# Nanobody variants against an RNA polymerase sigma subunit

The target is the DNA-directed RNA polymerase subunit sigma from Actinomycetes.

Target sequence, possibly a single domain: MQPGTGGFAEVYAAHVAPVWRYVRLRVPADSDAEDVTSQVFERAIRAWPGYDPARGSVGAWLTGIARYTVADWWRRAGRELPTDPAAPSLAGGTADDDPEGEVLRRLGADEVRRRLGHLTPREREAVALRFGSELTSAEIGALLDVTPSAARMLVHRAVGRLREVLADE

Starting nanobody, numbered sequentially along the chain: EVQLLESGGGEVQPGGSLRLSCAASGFTLSSYIMSWYRQAPGKQREWVSVIFGGVATLYAESVKGRFTISRDNAKNTLYLQMSSLRAEDTAVYYCAKEEFRGLDLSHYWGQGTLVTVKP

Here is the predicted structure of the unmutated complex.
Amino acid sequence: MQPGTGGFAEVYAAHVAPVWRYVRLRVPADSDAEDVTSQVFERAIRAWPGYDPARGSVGAWLTGIARYTVADWWRRAGRELPTDPAAPSLAGGTADDDPEGEVLRRLGADEVRRRLGHLTPREREAVALRFGSELTSAEIGALLDVTPSAARMLVHRAVGRLREVLADE
Amino acid sequence: EVQLLESGGGEVQPGGSLRLSCAASGFTLSSYIMSWYRQAPGKQREWVSVIFGGVATLYAESVKGRFTISRDNAKNTLYLQMSSLRAEDTAVYYCAKEEFRGLDLSHYWGQGTLVTVKP
């Protein structure tokens, strides 16, 4: 779909859920996350004529707007993201075959949200980008200004820490 | 309790106009993403229009320029002004509140109001 000719209706329908998931993983209260999600799409509607598919997928583009909108919300709220209490030092192994997806599927959505407090802010964002927005490692890399390999490793480490927190139950 | 009650449907000639209303209770309309959908006989329910928490709106291509979504915050009521109606606009029209539950997105639906555009 070419920007500036219409077609944003299809983009909204396809992407409201991933945008909501990303925002909800980054913003703790339901009502605030709903407001931020609405703002994301209002900004996206205004920016749609300038969307360039050569620079990235629509999903990555929307998530970039969502990242900005979440950051803006935190700054205007005068709050820092909650940080973990000092995390225990755990020796963790890696799992085979889609280990990031498996951990998140096993946890369920509300458990993932509760466990994000054990991650660094960078790790939380990586989880939200991969599993909320469902972006590829290359797309995550572009958004975080790191290589796709570094993005993959960041997600892998974040999931490993979530797995370790669950094992200590 | 969340409730959505659509009204304003009826029979109309091609080229005619109708205004649909959706009275909301149990929540403040302007705090949520609100939509209109429609379902023609034998077809899947399809999205028509959305209004966001601010004032931004978006329309399906098939209705752009003919339909206008709006709300009246004092009456807690959502509207769909329809003009230049065509036979293919015949459908049951539903008001919908976007329902946010954990990481899931779904819809809370009204009962629907029938719009019939006579051939």

All structures and effects described here are computed predictions, untested by experiment.

## Trial 1

What happens on changing the binder's alanine 56 to valine, in CDR2?

Result: The mutation is predicted to be damaging and is dropped. Ala56 rests against target Glu42, whereas the valine variant cannot be placed reliably on the target. There may be too little room for a branched side chain.

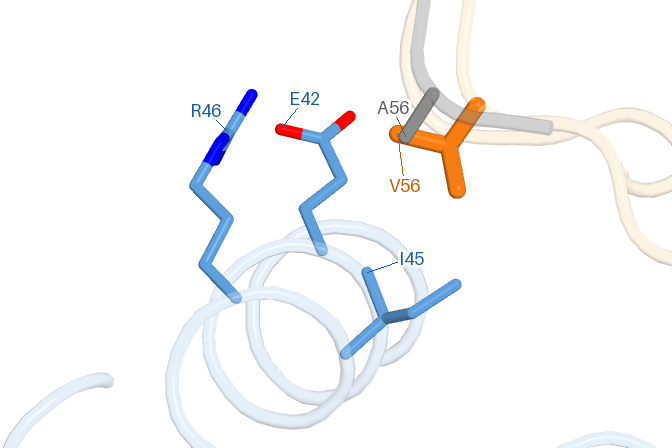
Alanine 56 to valine near target Glu42, Ile45 and Arg46, with the old side chain gray, the new one orange and target residues blue. Only one of the repeated predictions is pictured each time, with dashes for its possible hydrogen bonds; the text goes by what most predictions agree on, which may be fewer bonds.

## Trial 2

How does the binder respond to glycine 54 to threonine, also in CDR2?

Result: It scores below the parent sequence, which stays. The Gly54 backbone hydrogen-bonds to target Glu42, and with threonine no dependable complex emerges. Glycine may allow a loop shape that other residues adopt less easily.

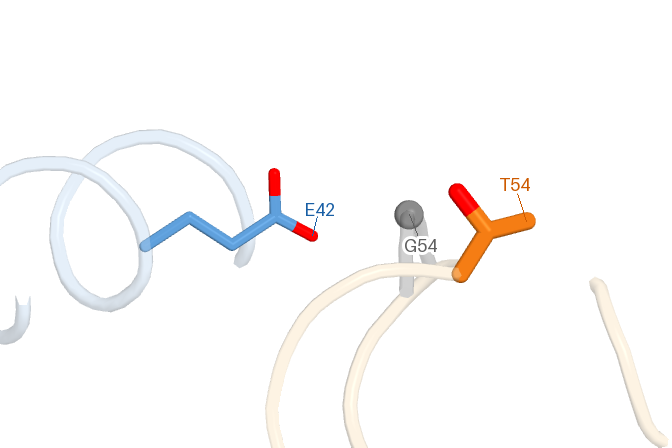
Glycine 54 to threonine beside target Glu42.

## Trial 3

What is the effect of tyrosine 32 to histidine, in CDR1?

Result: The predicted effect is positive, and His32 joins the parent sequence. Tyrosine lies against target Glu34, while histidine hydrogen-bonds to it, suggesting that the smaller polar ring suits this carboxylate. Elsewhere, binder Leu103 gains contact with target Val112, and binder Glu98 loses its hydrogen bond to target Tyr12.

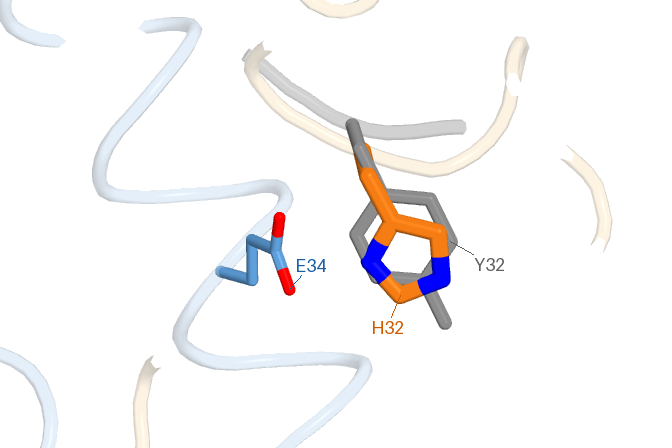
Tyrosine 32 to histidine beside target Glu34.

## Trial 4

What follows from pairing phenylalanine 52 to tryptophan with tyrosine 59 to asparagine, both in CDR2?

Result: The pair underperforms in silico and is discarded. Phe52 nestles among target Tyr12, Phe41, Glu42 and Ile45; tryptophan trades the last two for Ser38. Binder Ile33 and Gly53 lose their own contacts with that serine, perhaps displaced by the larger ring. Position 59 only grazes target Ala9 either way, but its contribution cannot be separated.

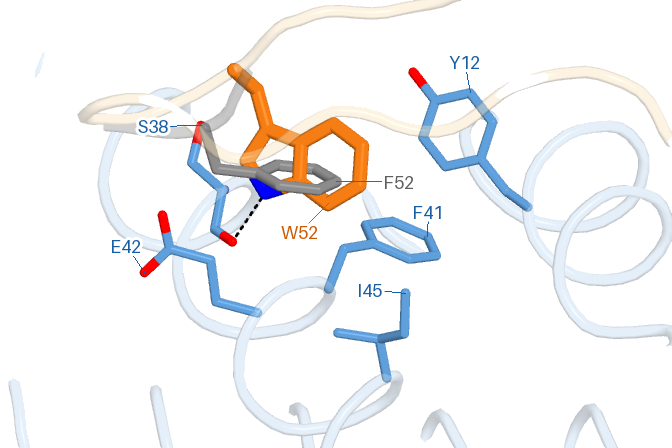
Phenylalanine 52 to tryptophan among target Tyr12, Ser38, Phe41, Glu42 and Ile45.

## Trial 5

How do isoleucine 33 to tyrosine in CDR1 and glycine 53 to serine in CDR2 fare together?

Result: They score far below the parent sequence and are dropped. Both original residues meet target Ser38, Ile33 through packing and Gly53 through a backbone hydrogen bond. The variant has no trustworthy placement. Crowding around that serine is plausible, though neither mutation is tested alone.

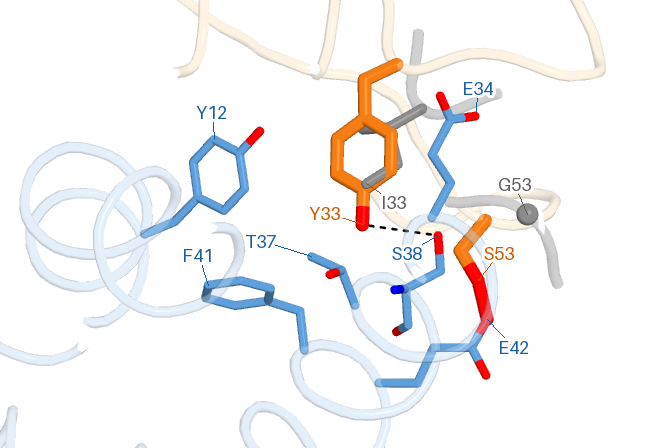
Isoleucine 33 to tyrosine and glycine 53 to serine near target Tyr12, Glu34, Thr37, Ser38, Phe41 and Glu42.

## Trial 6

What about phenylalanine 52 to leucine with glycine 54 to alanine?

Result: The predicted effect is strongly negative, so the parent sequence stands. The mutations alter both the ring lying against target Tyr12 and Phe41 and the glycine bonded to target Glu42. Without a reliable model of the new complex, the contacts cannot show which matters more.

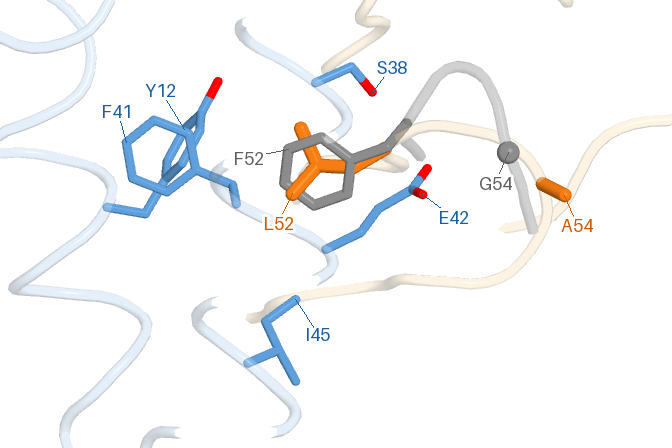
Phenylalanine 52 to leucine and glycine 54 to alanine near target Tyr12, Ser38, Phe41, Glu42 and Ile45.

## Trial 7

What comes of valine 55 to glycine in CDR2 plus leucine 103 to tryptophan in CDR3?

Result: The pair outperforms the parent sequence in silico, and both are carried forward. Val55 hardly reaches target Glu42, but Gly55 and neighboring Ala56 now both bond to it through their backbones. Trp103 keeps leucine's contacts with target Arg21, Leu25, Ala109 and Val112, gives up Arg24 and Phe131, and adds Gly108. Its backbone hydrogen-bonds to target Arg21, and it also bonds to the backbone of target Leu107. A more pliable loop, a broader ring or both could explain the gain.

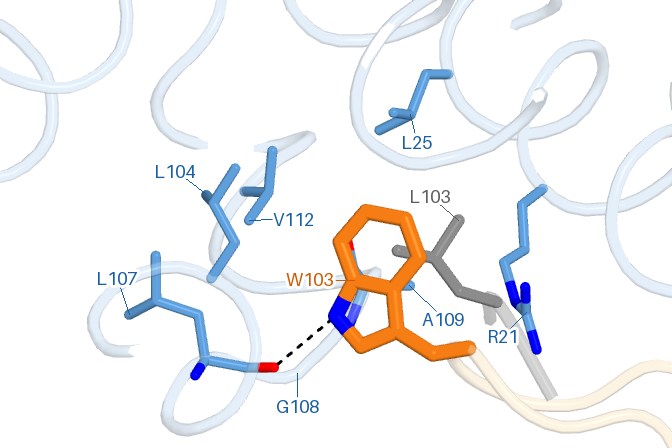
Leucine 103 to tryptophan among target residues including Arg21, Leu25, Leu107, Gly108, Ala109 and Val112.

## Trial 8

What does phenylalanine 52 to leucine do alone?

Result: It is predicted to be tolerated, but is not adopted. Leucine retains target Tyr12, Phe41 and Glu42 while losing Ile45, and binder Gly55, Ala56 and Trp103 lose backbone hydrogen bonds. This casts suspicion on Ala54, or the combination, in trial 6, although the parent sequence has since changed.

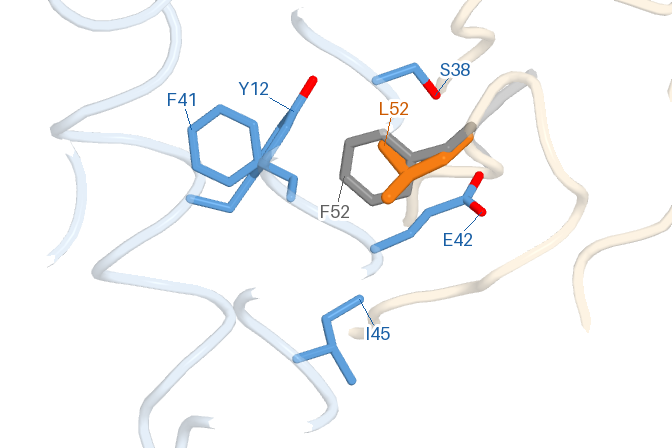
Phenylalanine 52 to leucine among target Tyr12, Ser38, Phe41, Glu42 and Ile45.

## Trial 9

How does serine 31 to tyrosine, in CDR1, affect the binder?

Result: It scores level with the parent sequence, which is retained. Serine brushes target Glu34 and Asp35, and tyrosine brushes only Glu34, suggesting a peripheral position.

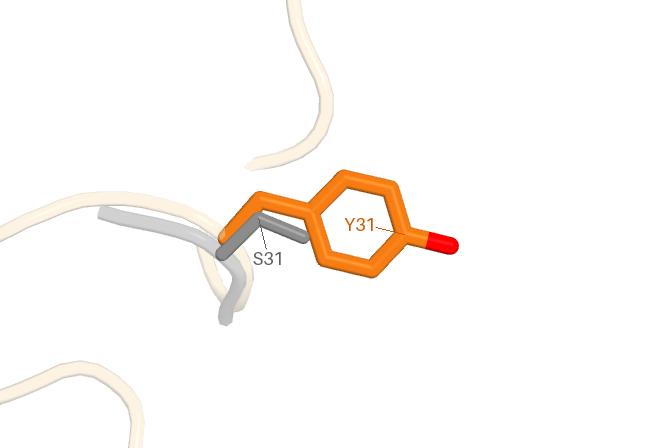
Serine 31 to tyrosine, with no target residue near enough to draw.

## Trial 10

What is the outcome of phenylalanine 52 to histidine?

Result: The mutation is predicted to be severely damaging and is rejected. Phenylalanine's packing gives way to a complex that cannot be modelled with confidence. The largely hydrophobic patch of target Tyr12, Phe41 and Ile45 probably accommodates a polar ring poorly.

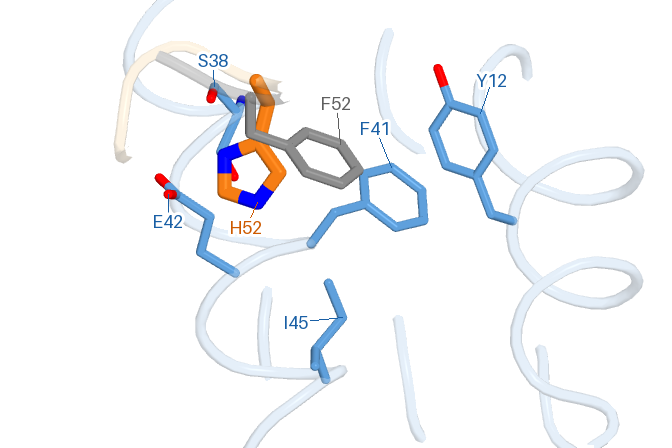
Phenylalanine 52 to histidine, overlaid on the parent sequence's pose, with target Tyr12, Ser38, Phe41, Glu42 and Ile45.

## Trial 11

What happens with glycine 54 to lysine in CDR2 and glycine 102 to valine in CDR3?

Result: The variant underperforms in silico and is set aside. Lys54 keeps the backbone bond to target Glu42 and also leans against it, while Val102 loses glycine's backbone bond to target Trp20. Binder Gly55 lets go of target Glu42, and binder Trp103 of target Gly108. Either new side chain might distort its loop.

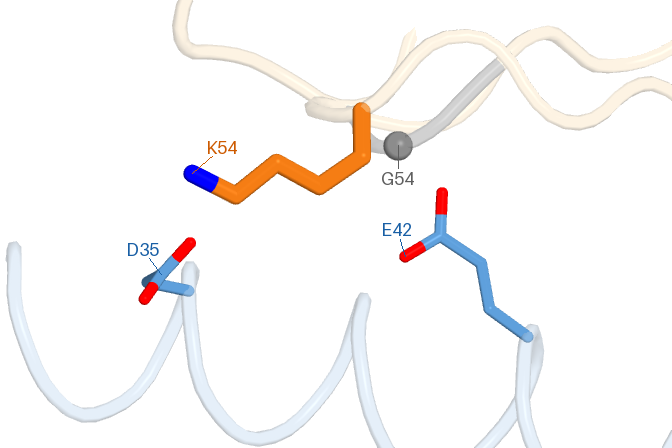
Glycine 54 to lysine near target Asp35 and Glu42.

## Trial 12

How does glycine 55 to alanine compare with the parent sequence?

Result: The predicted effect is neutral, and Gly55 stays. Alanine preserves the backbone hydrogen bond to target Glu42, so a methyl group appears to fit.

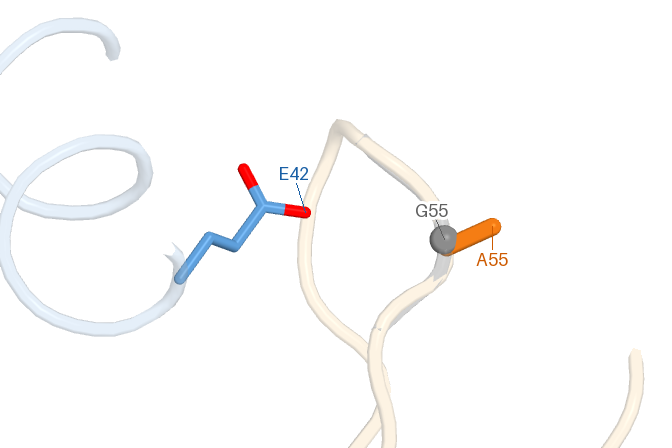
Glycine 55 to alanine beside target Glu42.

## Trial 13

What does glycine 53 to isoleucine do in CDR2?

Result: It is predicted to be advantageous and enters the parent sequence. Isoleucine keeps the backbone bond to target Ser38 and adds packing against Glu34, Asp35 and Ser38. Binder Ile33 also gains contact with target Glu34. The new side chain probably covers helix surface that glycine leaves open.

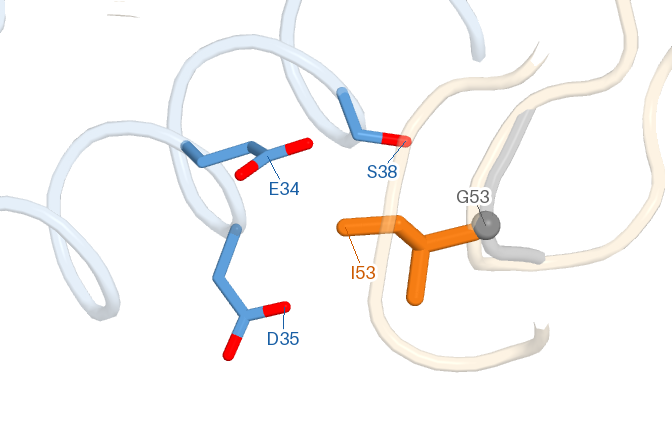
Glycine 53 to isoleucine beside target Glu34, Asp35 and Ser38.

## Trial 14

What follows from tyrosine 59 to phenylalanine in CDR2 with glutamate 98 to lysine in CDR3?

Result: The variant scores about the same as the parent sequence and is not kept. Position 59 still skims target Ala9, while position 98 shifts its faint contacts from target Tyr12 and Glu34 to Tyr12 and Val16. Binder Leu105 gains target Ala17 and Trp20. Such marginal involvement at 98 may explain why a charge reversal is tolerated.

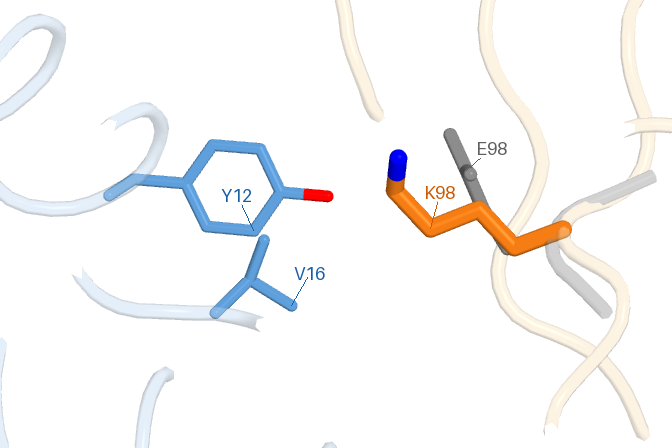
Glutamate 98 to lysine near target Tyr12 and Val16.

## Trial 15

How do valine 50 to tyrosine and leucine 58 to isoleucine fare in CDR2?

Result: They are predicted to be tolerated, leaving the parent sequence unchanged. Both positions still meet target Tyr12, and Ile58 keeps target Ile45 while exchanging Phe8 for Ala9. Binder Leu105 gains packing as Ile33, Trp47 and Phe52 lose some, so the shifts may cancel.

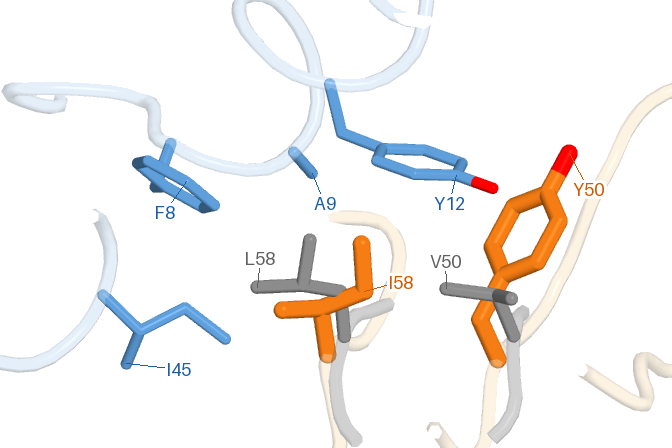
Valine 50 to tyrosine and leucine 58 to isoleucine near target Phe8, Ala9, Tyr12 and Ile45.

## Trial 16

What is the effect of tryptophan 103 to leucine with histidine 107 to asparagine, both in CDR3?

Result: Performance in silico is essentially unchanged, and neither is adopted. Leucine holds target Arg21, Leu25 and Ala109, adds Arg24, and loses Gly108, Val112 and the backbone bond to Arg21. Binder Asp104 loses its salt bridge to that arginine, and binder Gly55 its bond to target Glu42. Position 107 makes no lasting contact either way. The contacts do not explain why these losses cost so little.

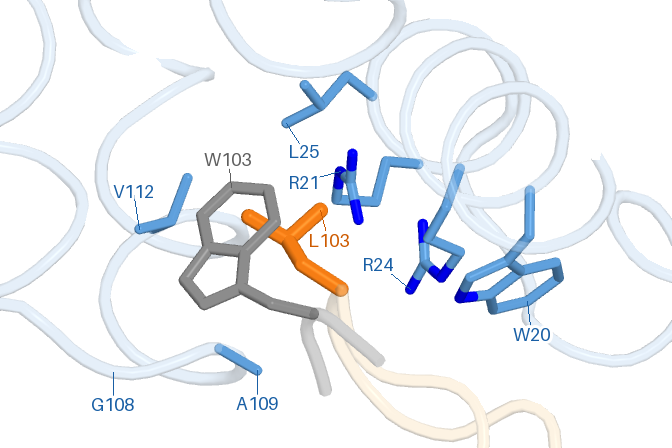
Tryptophan 103 to leucine among target Trp20, Arg21, Arg24, Leu25, Gly108, Ala109 and Val112.

## Trial 17

How does the binder respond to phenylalanine 52 to isoleucine?

Result: It scores far below the parent sequence, so Phe52 remains. Isoleucine keeps target Ser38, Phe41 and Glu42 but loses Tyr12 and Ile45. Binder Gly55 and Ala56 lose their bonds to target Glu42, although CDR3 gains some packing. Since the tolerated leucine still reaches target Tyr12, branching next to the backbone may give the wrong shape for this patch.

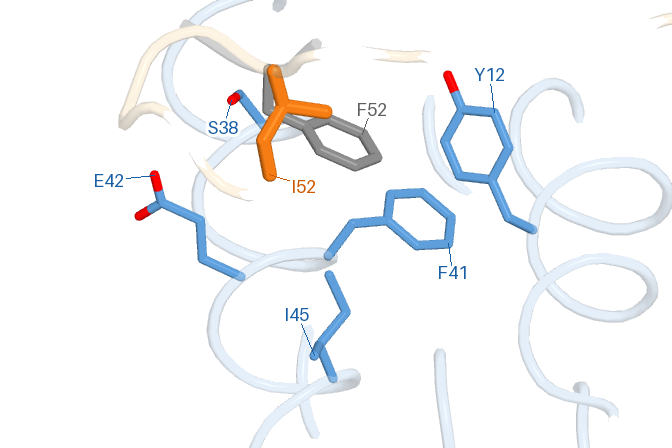
Phenylalanine 52 to isoleucine among target Tyr12, Ser38, Phe41, Glu42 and Ile45.

## Trial 18

What comes of serine 31 to arginine in CDR1 with glycine 55 to histidine in CDR2?

Result: The predicted effect is neutral, and the parent sequence stands. Arginine, like serine, only grazes target Glu34, forming no salt bridge. His55 loses the backbone bond to target Glu42, which suggests that this bond is dispensable.

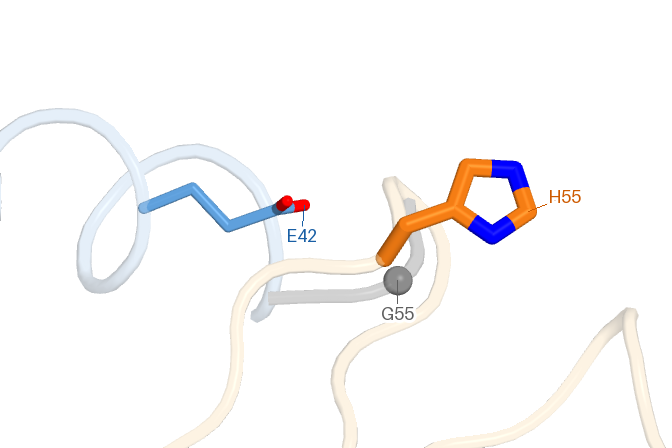
Glycine 55 to histidine beside target Glu42.

## The top-ranked design

The best variant comes from trial 13 and carries His32, Ile53, Gly55 and Trp103. It scores far above the starting nanobody, and its interface is predicted with confidence.

Final sequence: EVQLLESGGGEVQPGGSLRLSCAASGFTLSSHIMSWYRQAPGKQREWVSVIFIGGATLYAESVKGRFTISRDNAKNTLYLQMSSLRAEDTAVYYCAKEEFRGWDLSHYWGQGTLVTVKP

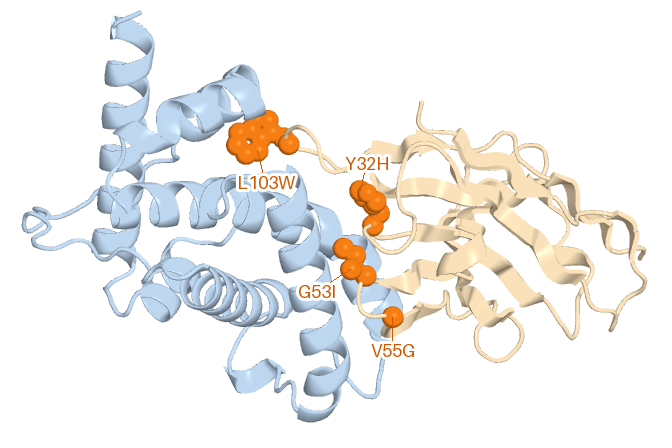
The whole final complex, with the target pale blue, the binder pale orange and side chains that differ from the start as orange spheres.

## What this target wants from a binder

The predictions favor a hydrophobic side chain at binder position 52 that reaches both target Tyr12 and Phe41: phenylalanine, or alternatively leucine. They also favor a hydrogen-bonding histidine at 32 facing target Glu34, isoleucine at 53 covering the helix around target Ser38, and a CDR2 backbone able to bond to target Glu42. At 103, hydrophobic tryptophan or leucine suits the surface around target Arg21, Leu25 and Ala109. Binder positions 31, 50, 55, 58, 59, 98 and 107 appear more permissive.

The predictions disfavor histidine or isoleucine at 52, threonine at 54 and valine at 56. Glycine is the safest choice at 54, since every variant replacing it underperforms. Trp52, Asn59, Tyr33, Ser53 and Val102 appear only in pairs predicted to be damaging, so they warrant caution without individual blame.